Substitutions in a minibinder against a bacterial glyoxalase family protein

The target is a bacterial glyoxalase/bleomycin resistance/dioxygenase family protein.

Target sequence: MTHAQERPPVWVGHILMKTNRLKESWEFMRKIGLRPIELQRDVAVLELRGGTHLLLMQSDQVSPGPAPFDFMVDDLDATHRLLTDLGLAPSPIQTGPFHRSFSVEDPSGQRIPFNSSHVSGRAV

Starting binder sequence: MTLAERIARRLLREFLRRHGQYRRAKVRVVIVPEYEGRPETARNIFVDPKNNVLAVYDVPLPPQ

The two are predicted to dock like this:
């Protein structure tokens, strides 16, 4: 089916995230596996798979709570083990009707879900 | 002043002219290095005084 194999013409270019602890948030994202691009005094840039960039913006207006996005990983169990060993205290893995997941709190108190990969015949 | 900084200054002047409500905007320049076919790029991040992002403009830089 050619439509199922076609690459969508749109993708996420930038995800913006505020932090009141920029250097710690940068290190947190590097530990998770995002590729570091640059850390400055008031902004940091990291890269996700597929070329999406995370822009971390230093701000004193950050509220704890759920992040408006999730991370998907190839191996949820290995990621959970890694984050546990790094002392990031991920929540226990839970199995829902559609995927397995856990969450991790970032340095500014944002809860980020991590989800198992959804495979539809091609690697994600 | 680098090429990236000269470009950023010109973009800021144009931004302020076009968006008068953001008279106090600043531009932060991040150099995104060349990587696997993506050219070195100057990312111009326009922010308000509270560092909220108003716009992002990426400008490819010429090769060395």
């Amino acid at each position: 089916m050619t439509h199922a194999q076609e690459r969508p013409p749109v993708w996420v270019g930038h995800i913006l995230m505020k932090t009141n602890r920029l250097k710690e948030s940068w290190e947190f994202m590097r530990k998770i596996g995002l590729r570091p691009i640059e850390l400055q005094r008031d902004v940091a840039v990291l890269e996700l798979r597929g070329g999406t960039h995370l822009l971390l913006m230093q701000s004193d207006q950050v509220s704890p709570g759920p992040a408006p996005f999730d991370f998907m990983v190839d191996d949820l169990d290995a990621t959970h083990r890694l984050l546990t060993d790094l002392g990031l205290a991920p929540s226990p893995i839970q199995t829902g009707p559609f995927h397995r997941s856990f969450s991790v709190e970032d340095p500014s108190g944002q809860r980020i879900p991590f989800n198992s990969s959804h495979v539809s015949g091609r690697a994600v | 002043m680098t090429l990236a900084e000269r470009i950023a200054r010109r973009l800021l002047r144009e931004f302020l002219r076009r968006h008068g409500q953001y008279r106090r905007a600043k531009v932060r320049v991040v150099i995104v290095p060349e990587y696997e076919g993506r050219p070195e790029t100057a990312r111009n991040i326009f922010v308000d005084p509270k560092n909220n992002v108003l716009a992002v403009y990426d400008v490819p830089l010429p090769p060395q």

All structures and binding effects described here are computed predictions, with no experimental measurement behind them.

The first candidate carries T41F, on the binder's second strand, where Thr41 has no steady contact with the target. The substitution is predicted to be tolerated, with no real change. Phe41 only grazes target His53, probably too lightly for the larger ring to matter. The starting design remains the parent sequence, the best design so far, from which each candidate is made.

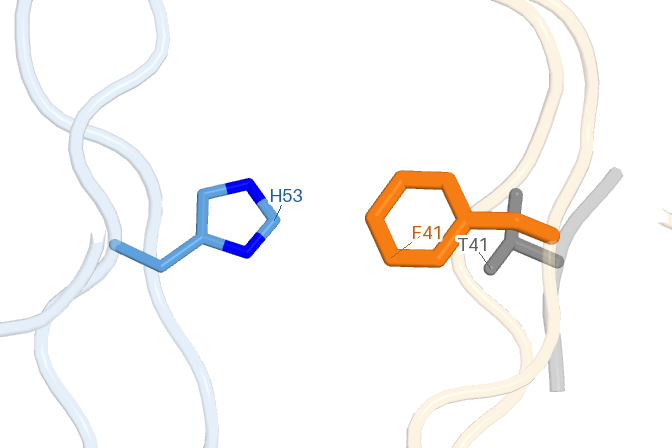
T41F is shown near target His53, with the old side chain in gray, the new one in orange and target residues in blue. In every panel, a dashed line is a polar contact in that particular model; the description keeps to bonds found in a majority of the models.

R38N replaces a binder loop arginine that forms a salt bridge with target Glu47. The result is a large predicted loss, and the candidate has no reliable placement on the target. Asparagine is shorter and uncharged, so the loop may miss arginine's reach or charge, though this does not show that the salt bridge itself is essential.

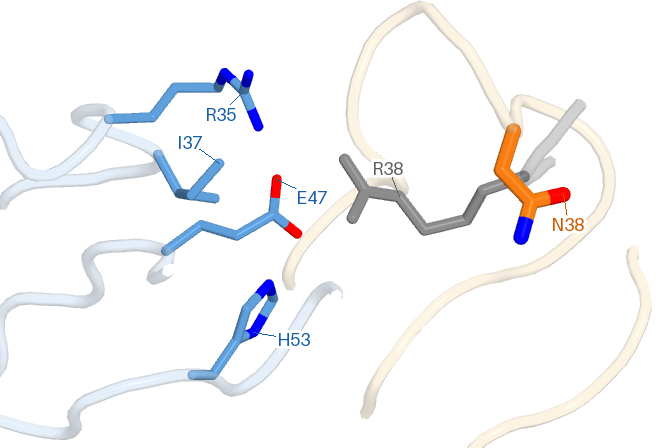
R38N is shown with target Arg35, Ile37, Glu47 and His53.

In another binder loop, N51H changes an asparagine that hydrogen bonds to the backbone of target Asp42 and Gln58. This candidate comes out far behind in the prediction, and its binding mode is uncertain. Backbone groups have little freedom to adjust, so a histidine ring probably cannot reproduce the geometry of the small amide.

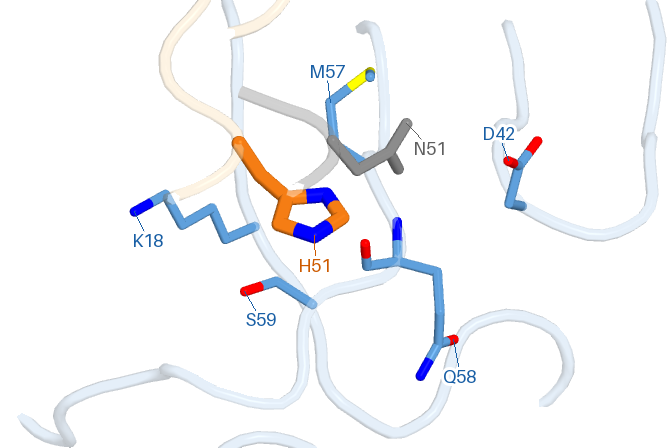
N51H is shown with target Lys18, Asp42, Met57, Gln58 and Ser59.

V56I lies on the binder's third strand, where Val56 lightly brushes target His14 and Leu55. It brings a predicted gain. Ile56 packs against target His14, while binder Arg43 stops packing on that histidine but keeps its hydrogen bond to it. The extra carbon likely closes a gap while preserving the branched shape that suits a strand. This candidate becomes the parent sequence.

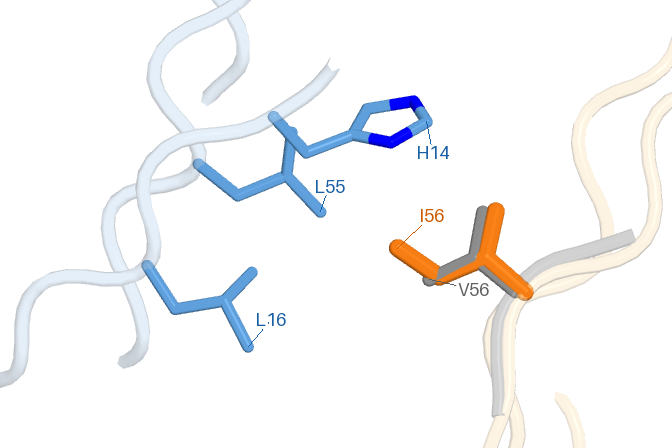
V56I is shown with target His14, Leu16 and Leu55.

Next is R43K, on the second strand. Binder Arg43 hydrogen bonds to target His14 and His53 and also packs against the latter. The substitution is predicted to be severely damaging, leaving no well-defined complex. Lysine keeps the charge but lacks arginine's flat, multi-donor tip, so it may bring a charge into a partly hydrophobic site without enough compensating interactions.

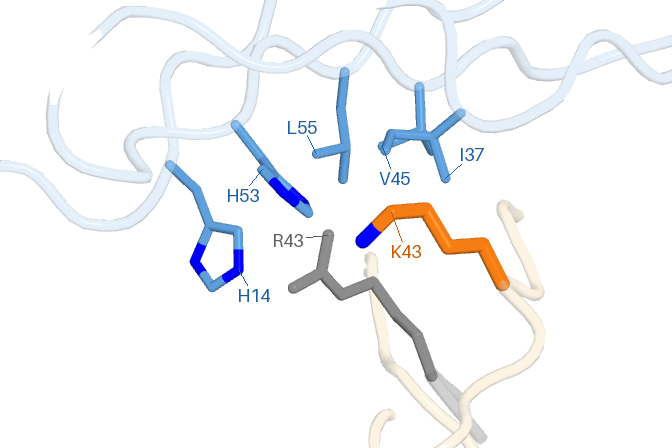
R43K is laid onto the parent's pose beside target His14, Ile37, Val45, His53 and Leu55.

One candidate combines R38K, K50Q and D58K. In the binder's loops, Arg38 pairs with target Glu47 and Lys50 rests against target Gln61, while Asp58 on the third strand just reaches target His14. The trio is predicted to destabilize the complex greatly, and no dependable contacts emerge. Removing Arg38 is a plausible cause, given R38N, but the three effects cannot be separated.

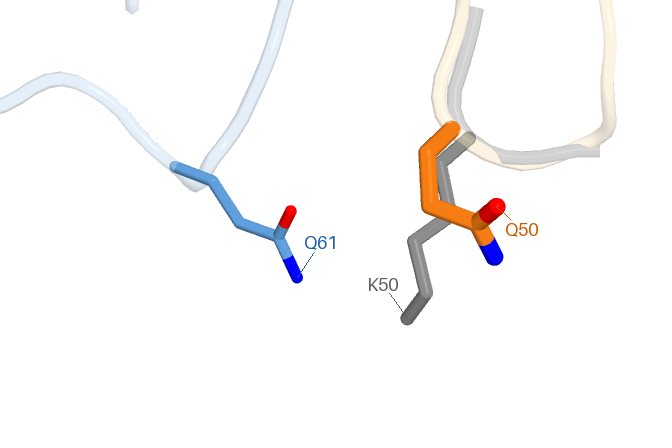
K50Q is shown with target Gln61.

V29Y, V30Q and V47L also come together. On the binder's first strand, Val29 makes a backbone hydrogen bond to target Gln40 and Val30 sits against target Val45. Binder Val47, on the second strand, skims target Met57. The predicted loss is large, with no clear docking arrangement. A polar glutamine may spoil the valine-to-valine contact, or the larger tyrosine and leucine may crowd their surroundings.

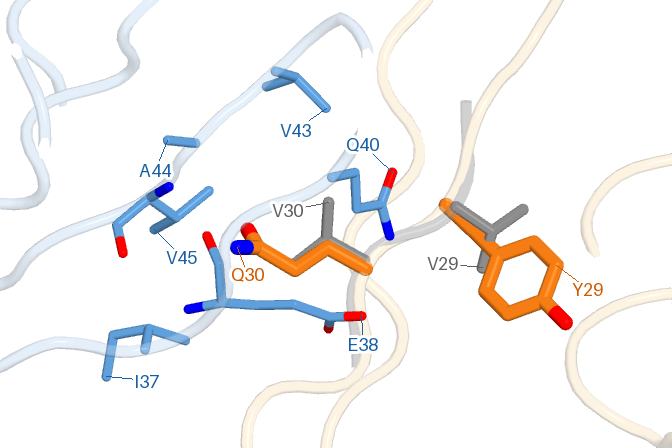
V30Q and V29Y are overlaid on the parent's pose near target Ile37, Glu38, Gln40, Val43 and Val45.

R10E reverses a charge on the binder's first helix, where Arg10 makes no lasting target contact. The candidate comes out level in the prediction. Glu10 does not engage the target either, which probably explains the indifference, and it is not carried forward.

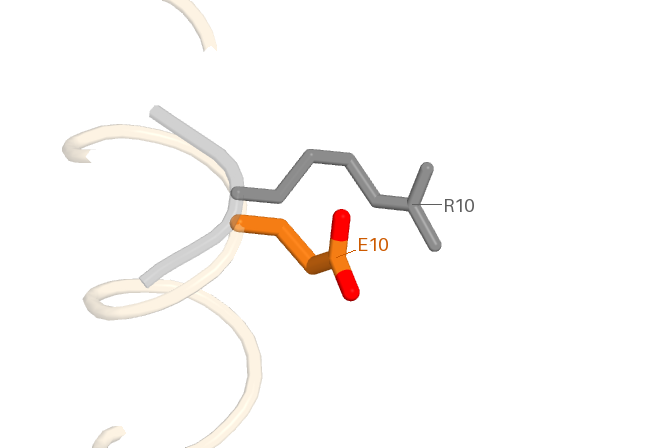
R10E is shown with no target residue close enough to draw.

K50D reverses the charge of the binder loop lysine that lies against target Gln61. It is predicted to be tolerated, without benefit, so the parent sequence stays. Asp50 keeps only a glancing contact with that glutamine, suggesting that the original packing contributes little.

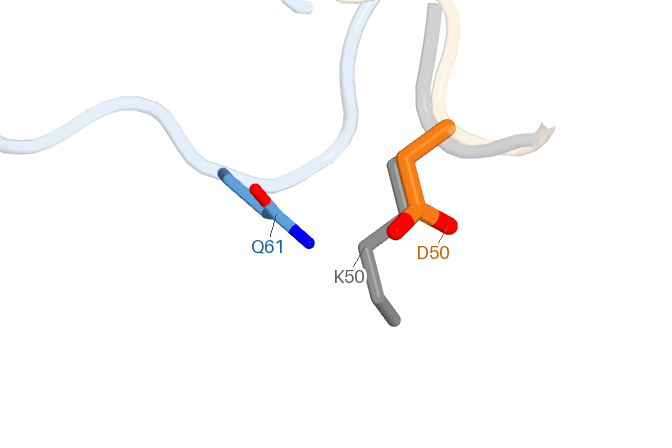
K50D is shown with target Gln61.

The next candidate carries Y35Q, I56R and D58G. Binder loop residue Tyr35 hydrogen bonds to and packs against target Arg35, while binder Ile56 packs against target His14 and binder Asp58 grazes it. The combination falls far behind in the prediction and cannot be placed with confidence. Trading two packing side chains for polar ones may be responsible, and glycine could loosen the third strand, but no single cause is isolated.

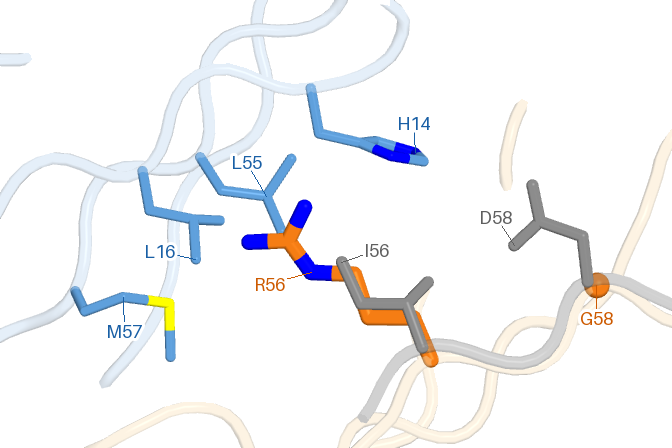
I56R and D58G are laid onto the parent's pose with target His14, Leu16, Leu55 and Met57.

N52D alters the binder loop asparagine that hydrogen bonds to target Lys18. A large predicted loss follows, and the bound arrangement is unresolved. An aspartate might be expected to pair well with lysine, so the contacts do not explain this result.

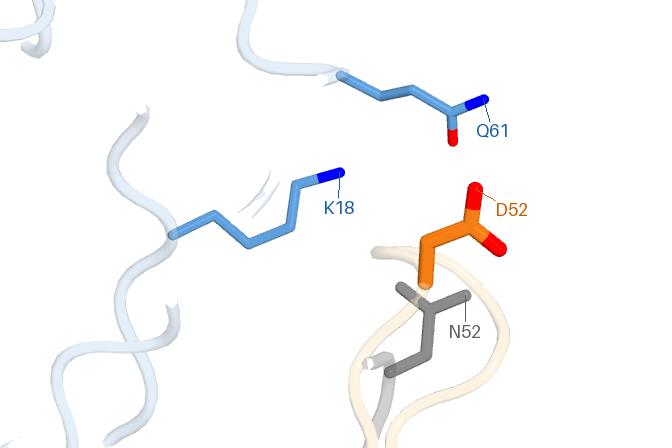
N52D is shown with target Lys18 and Gln61.

V30A, T41D and V53G are tried as a set. Binder Val30 contacts target Val45, binder Thr41 has no steady partner, and binder loop residue Val53 nestles against target Leu16 and Met57. The set is predicted to be highly damaging and yields no trustworthy model of the complex. Shrinking both valines probably strips hydrophobic packing from two places, although the new aspartate could also contribute.

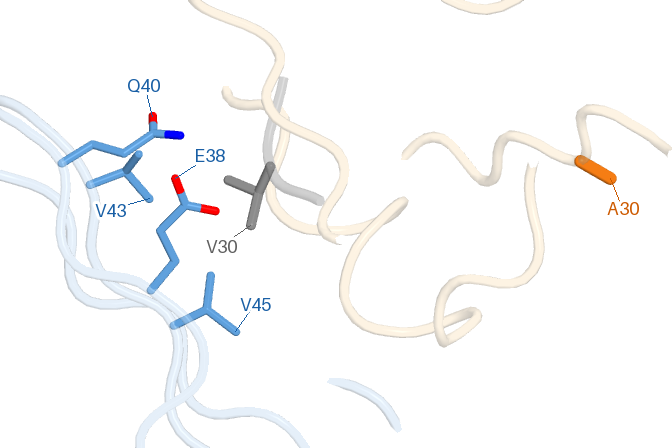
V30A is overlaid on the parent's pose with target Glu38, Gln40, Val43 and Val45.

Another candidate joins R9Q, P33R and R43M. In the binder, helix residue Arg9 has no steady target contact, Pro33 on the first strand brushes target Ile37, and Arg43 hydrogen bonds to target His14 and His53, packing against the latter. The candidate comes out ahead in the prediction, and all three substitutions enter the parent sequence.

Neither Gln9 nor Arg33 holds a target contact, but Met43 packs against target His14, Val45, His53 and Leu55. Elsewhere, binder Asp58 gains a hydrogen bond to target His14, and binder Arg38 now sits near the like-charged target Arg35. Methionine is the likeliest contributor, though it is not tested alone. A flexible, uncharged chain may fit this patch of rings and aliphatic groups well enough to replace arginine's hydrogen bonds, as charged lysine apparently cannot.

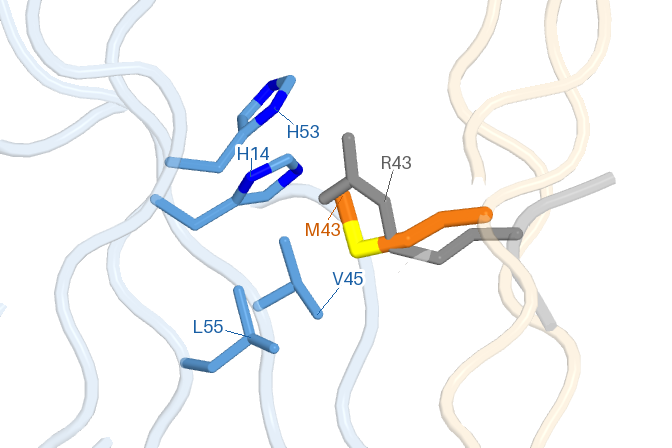
R43M is shown with target His14, Val45, His53 and Leu55.

E34D shortens binder loop residue Glu34, which has no persistent contact with the target. The substitution is predicted to stabilize the complex and is carried forward. Asp34 touches target Arg35 only lightly, but binder Arg33 gains a backbone hydrogen bond to that residue. Binder Arg38 loses both its close approach to target Arg35 and its salt bridge with target Glu47. The benefit may come from a loop adjustment in which the new bond and reduced repulsion outweigh the lost bridge. The bridge alone is therefore an incomplete explanation for R38N.

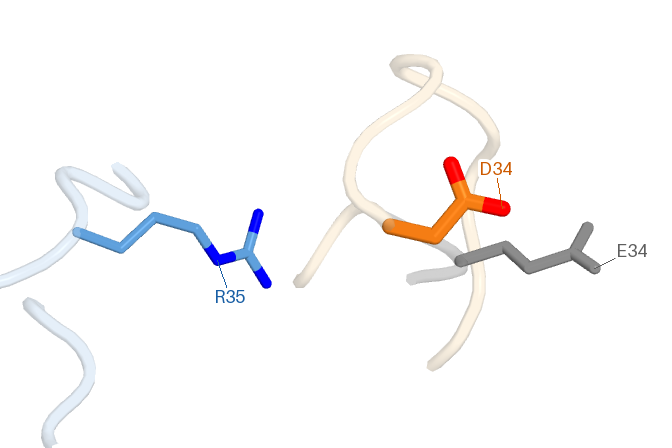
E34D is shown with target Arg35.

A42V, N52D and P63K follow. Binder Ala42, on the second strand, and Pro63, near the chain's end, lack steady target contacts, while binder Asn52 hydrogen bonds to target Lys18. The prediction puts this candidate far behind, with no settled position on the target. N52D could account for that, since it gives a large predicted loss by itself in an earlier parent sequence.

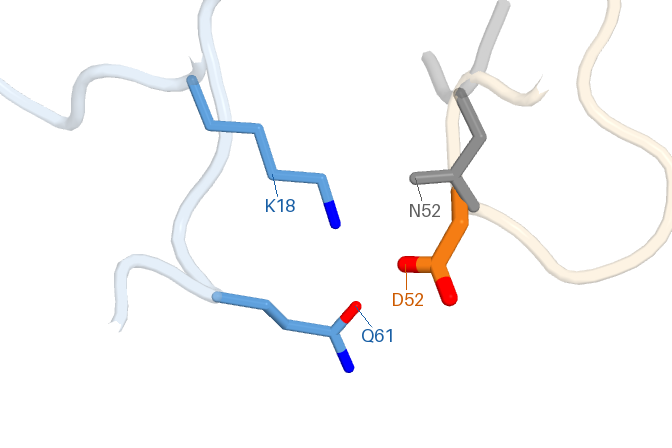
N52D is laid onto the parent's pose with target Lys18 and Gln61.

I45S changes a residue on the binder's second strand that packs against target Leu55. It is predicted to destabilize the complex severely, and no reliable interface remains to inspect. Small, polar serine probably leaves a hydrophobic part of the target uncovered and may also support the strand less well.

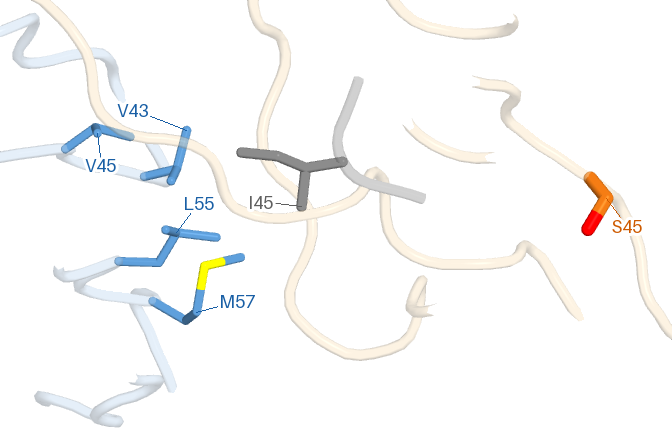
I45S is overlaid on the parent's pose with target Val43, Val45, Leu55 and Met57.

On the same strand, E40T replaces binder Glu40, which has no regular partner on the target. There is neither a predicted gain nor a loss. Thr40 also makes no steady contact, so the position seems to matter little, and the parent sequence is kept.

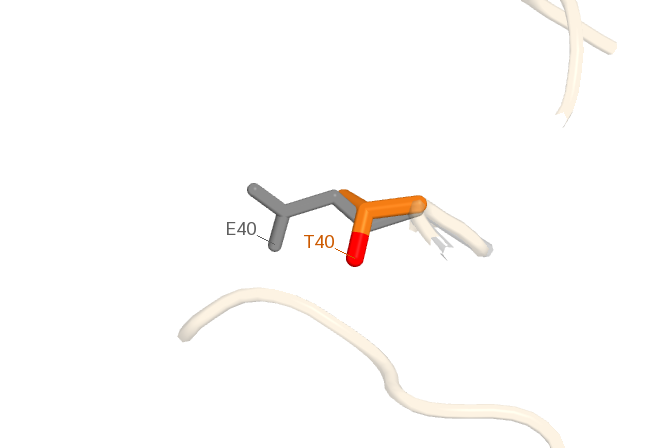
E40T is shown with no target residue near enough to draw.

T41F is now made in the current parent sequence, where binder Thr41 still has no steady target contact. Again it is predicted to be tolerated, and it is not adopted. This time Phe41 packs against target His53, but binder Val32 loses its own packing there, so one contact appears simply to replace another.

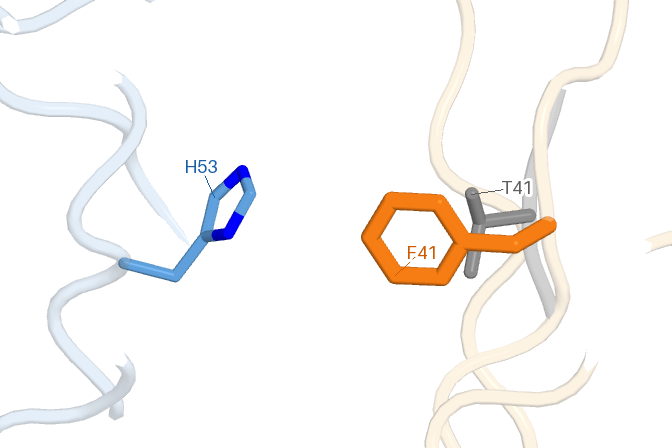
T41F is shown with target His53.

The best design overall carries R9Q, P33R, E34D, R43M and V56I. It comes out far ahead of the starting design in the prediction, with a confidently modelled interface.

Final binder sequence: MTLAERIAQRLLREFLRRHGQYRRAKVRVVIVRDYEGRPETAMNIFVDPKNNVLAIYDVPLPPQ

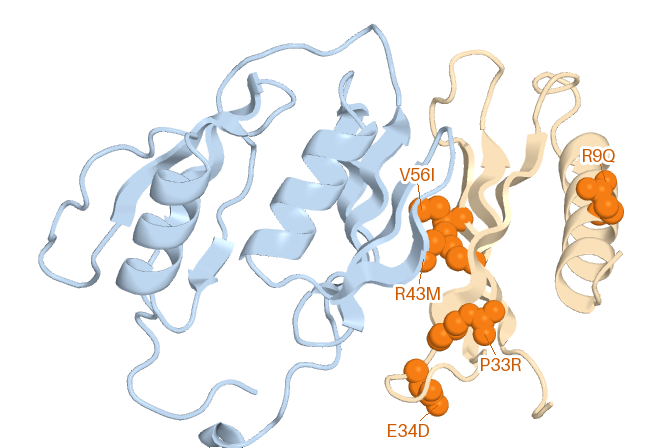
The whole final complex is shown with the target in pale blue, the binder in pale orange and side chains that differ from the start as orange spheres.

Against this target, the predictions favor uncharged, hydrophobic side chains covering the face of its strands. Binder Met43 lies against target His14, Val45, His53 and Leu55. Around it, binder Ile45 meets target Leu55, and binder Ile56, preferred over valine, meets target His14 and Leu55. Three binder valines extend the cover: Val30 on target Val45, Val32 on target Ile37 and His53, and Val53 on target Leu16 and Met57.

Around this patch, the predictions favor keeping particular polar groups, most clearly binder Asn51 for the backbone of target Asp42 and Gln58, and binder Asn52 for target Lys18. The best model also pairs binder Arg28 with target Asp42, binder Asp58 with target His14, and binder Val29 with target Gln40 through a backbone hydrogen bond, though none of these is tested alone. Near target Arg35, the favored binder has a backbone hydrogen bond from Arg33, a short Asp34 and packing from Tyr35. It also retains Arg38, whose role is unclear.

The predictions argue against shrinking the binder's hydrophobic contact residues or making them polar, and against assuming that similar-looking substitutions such as R43K and N52D are safe. The single substitutions tried at binder positions 10, 40, 41 and 50 are tolerated but offer no predicted gain.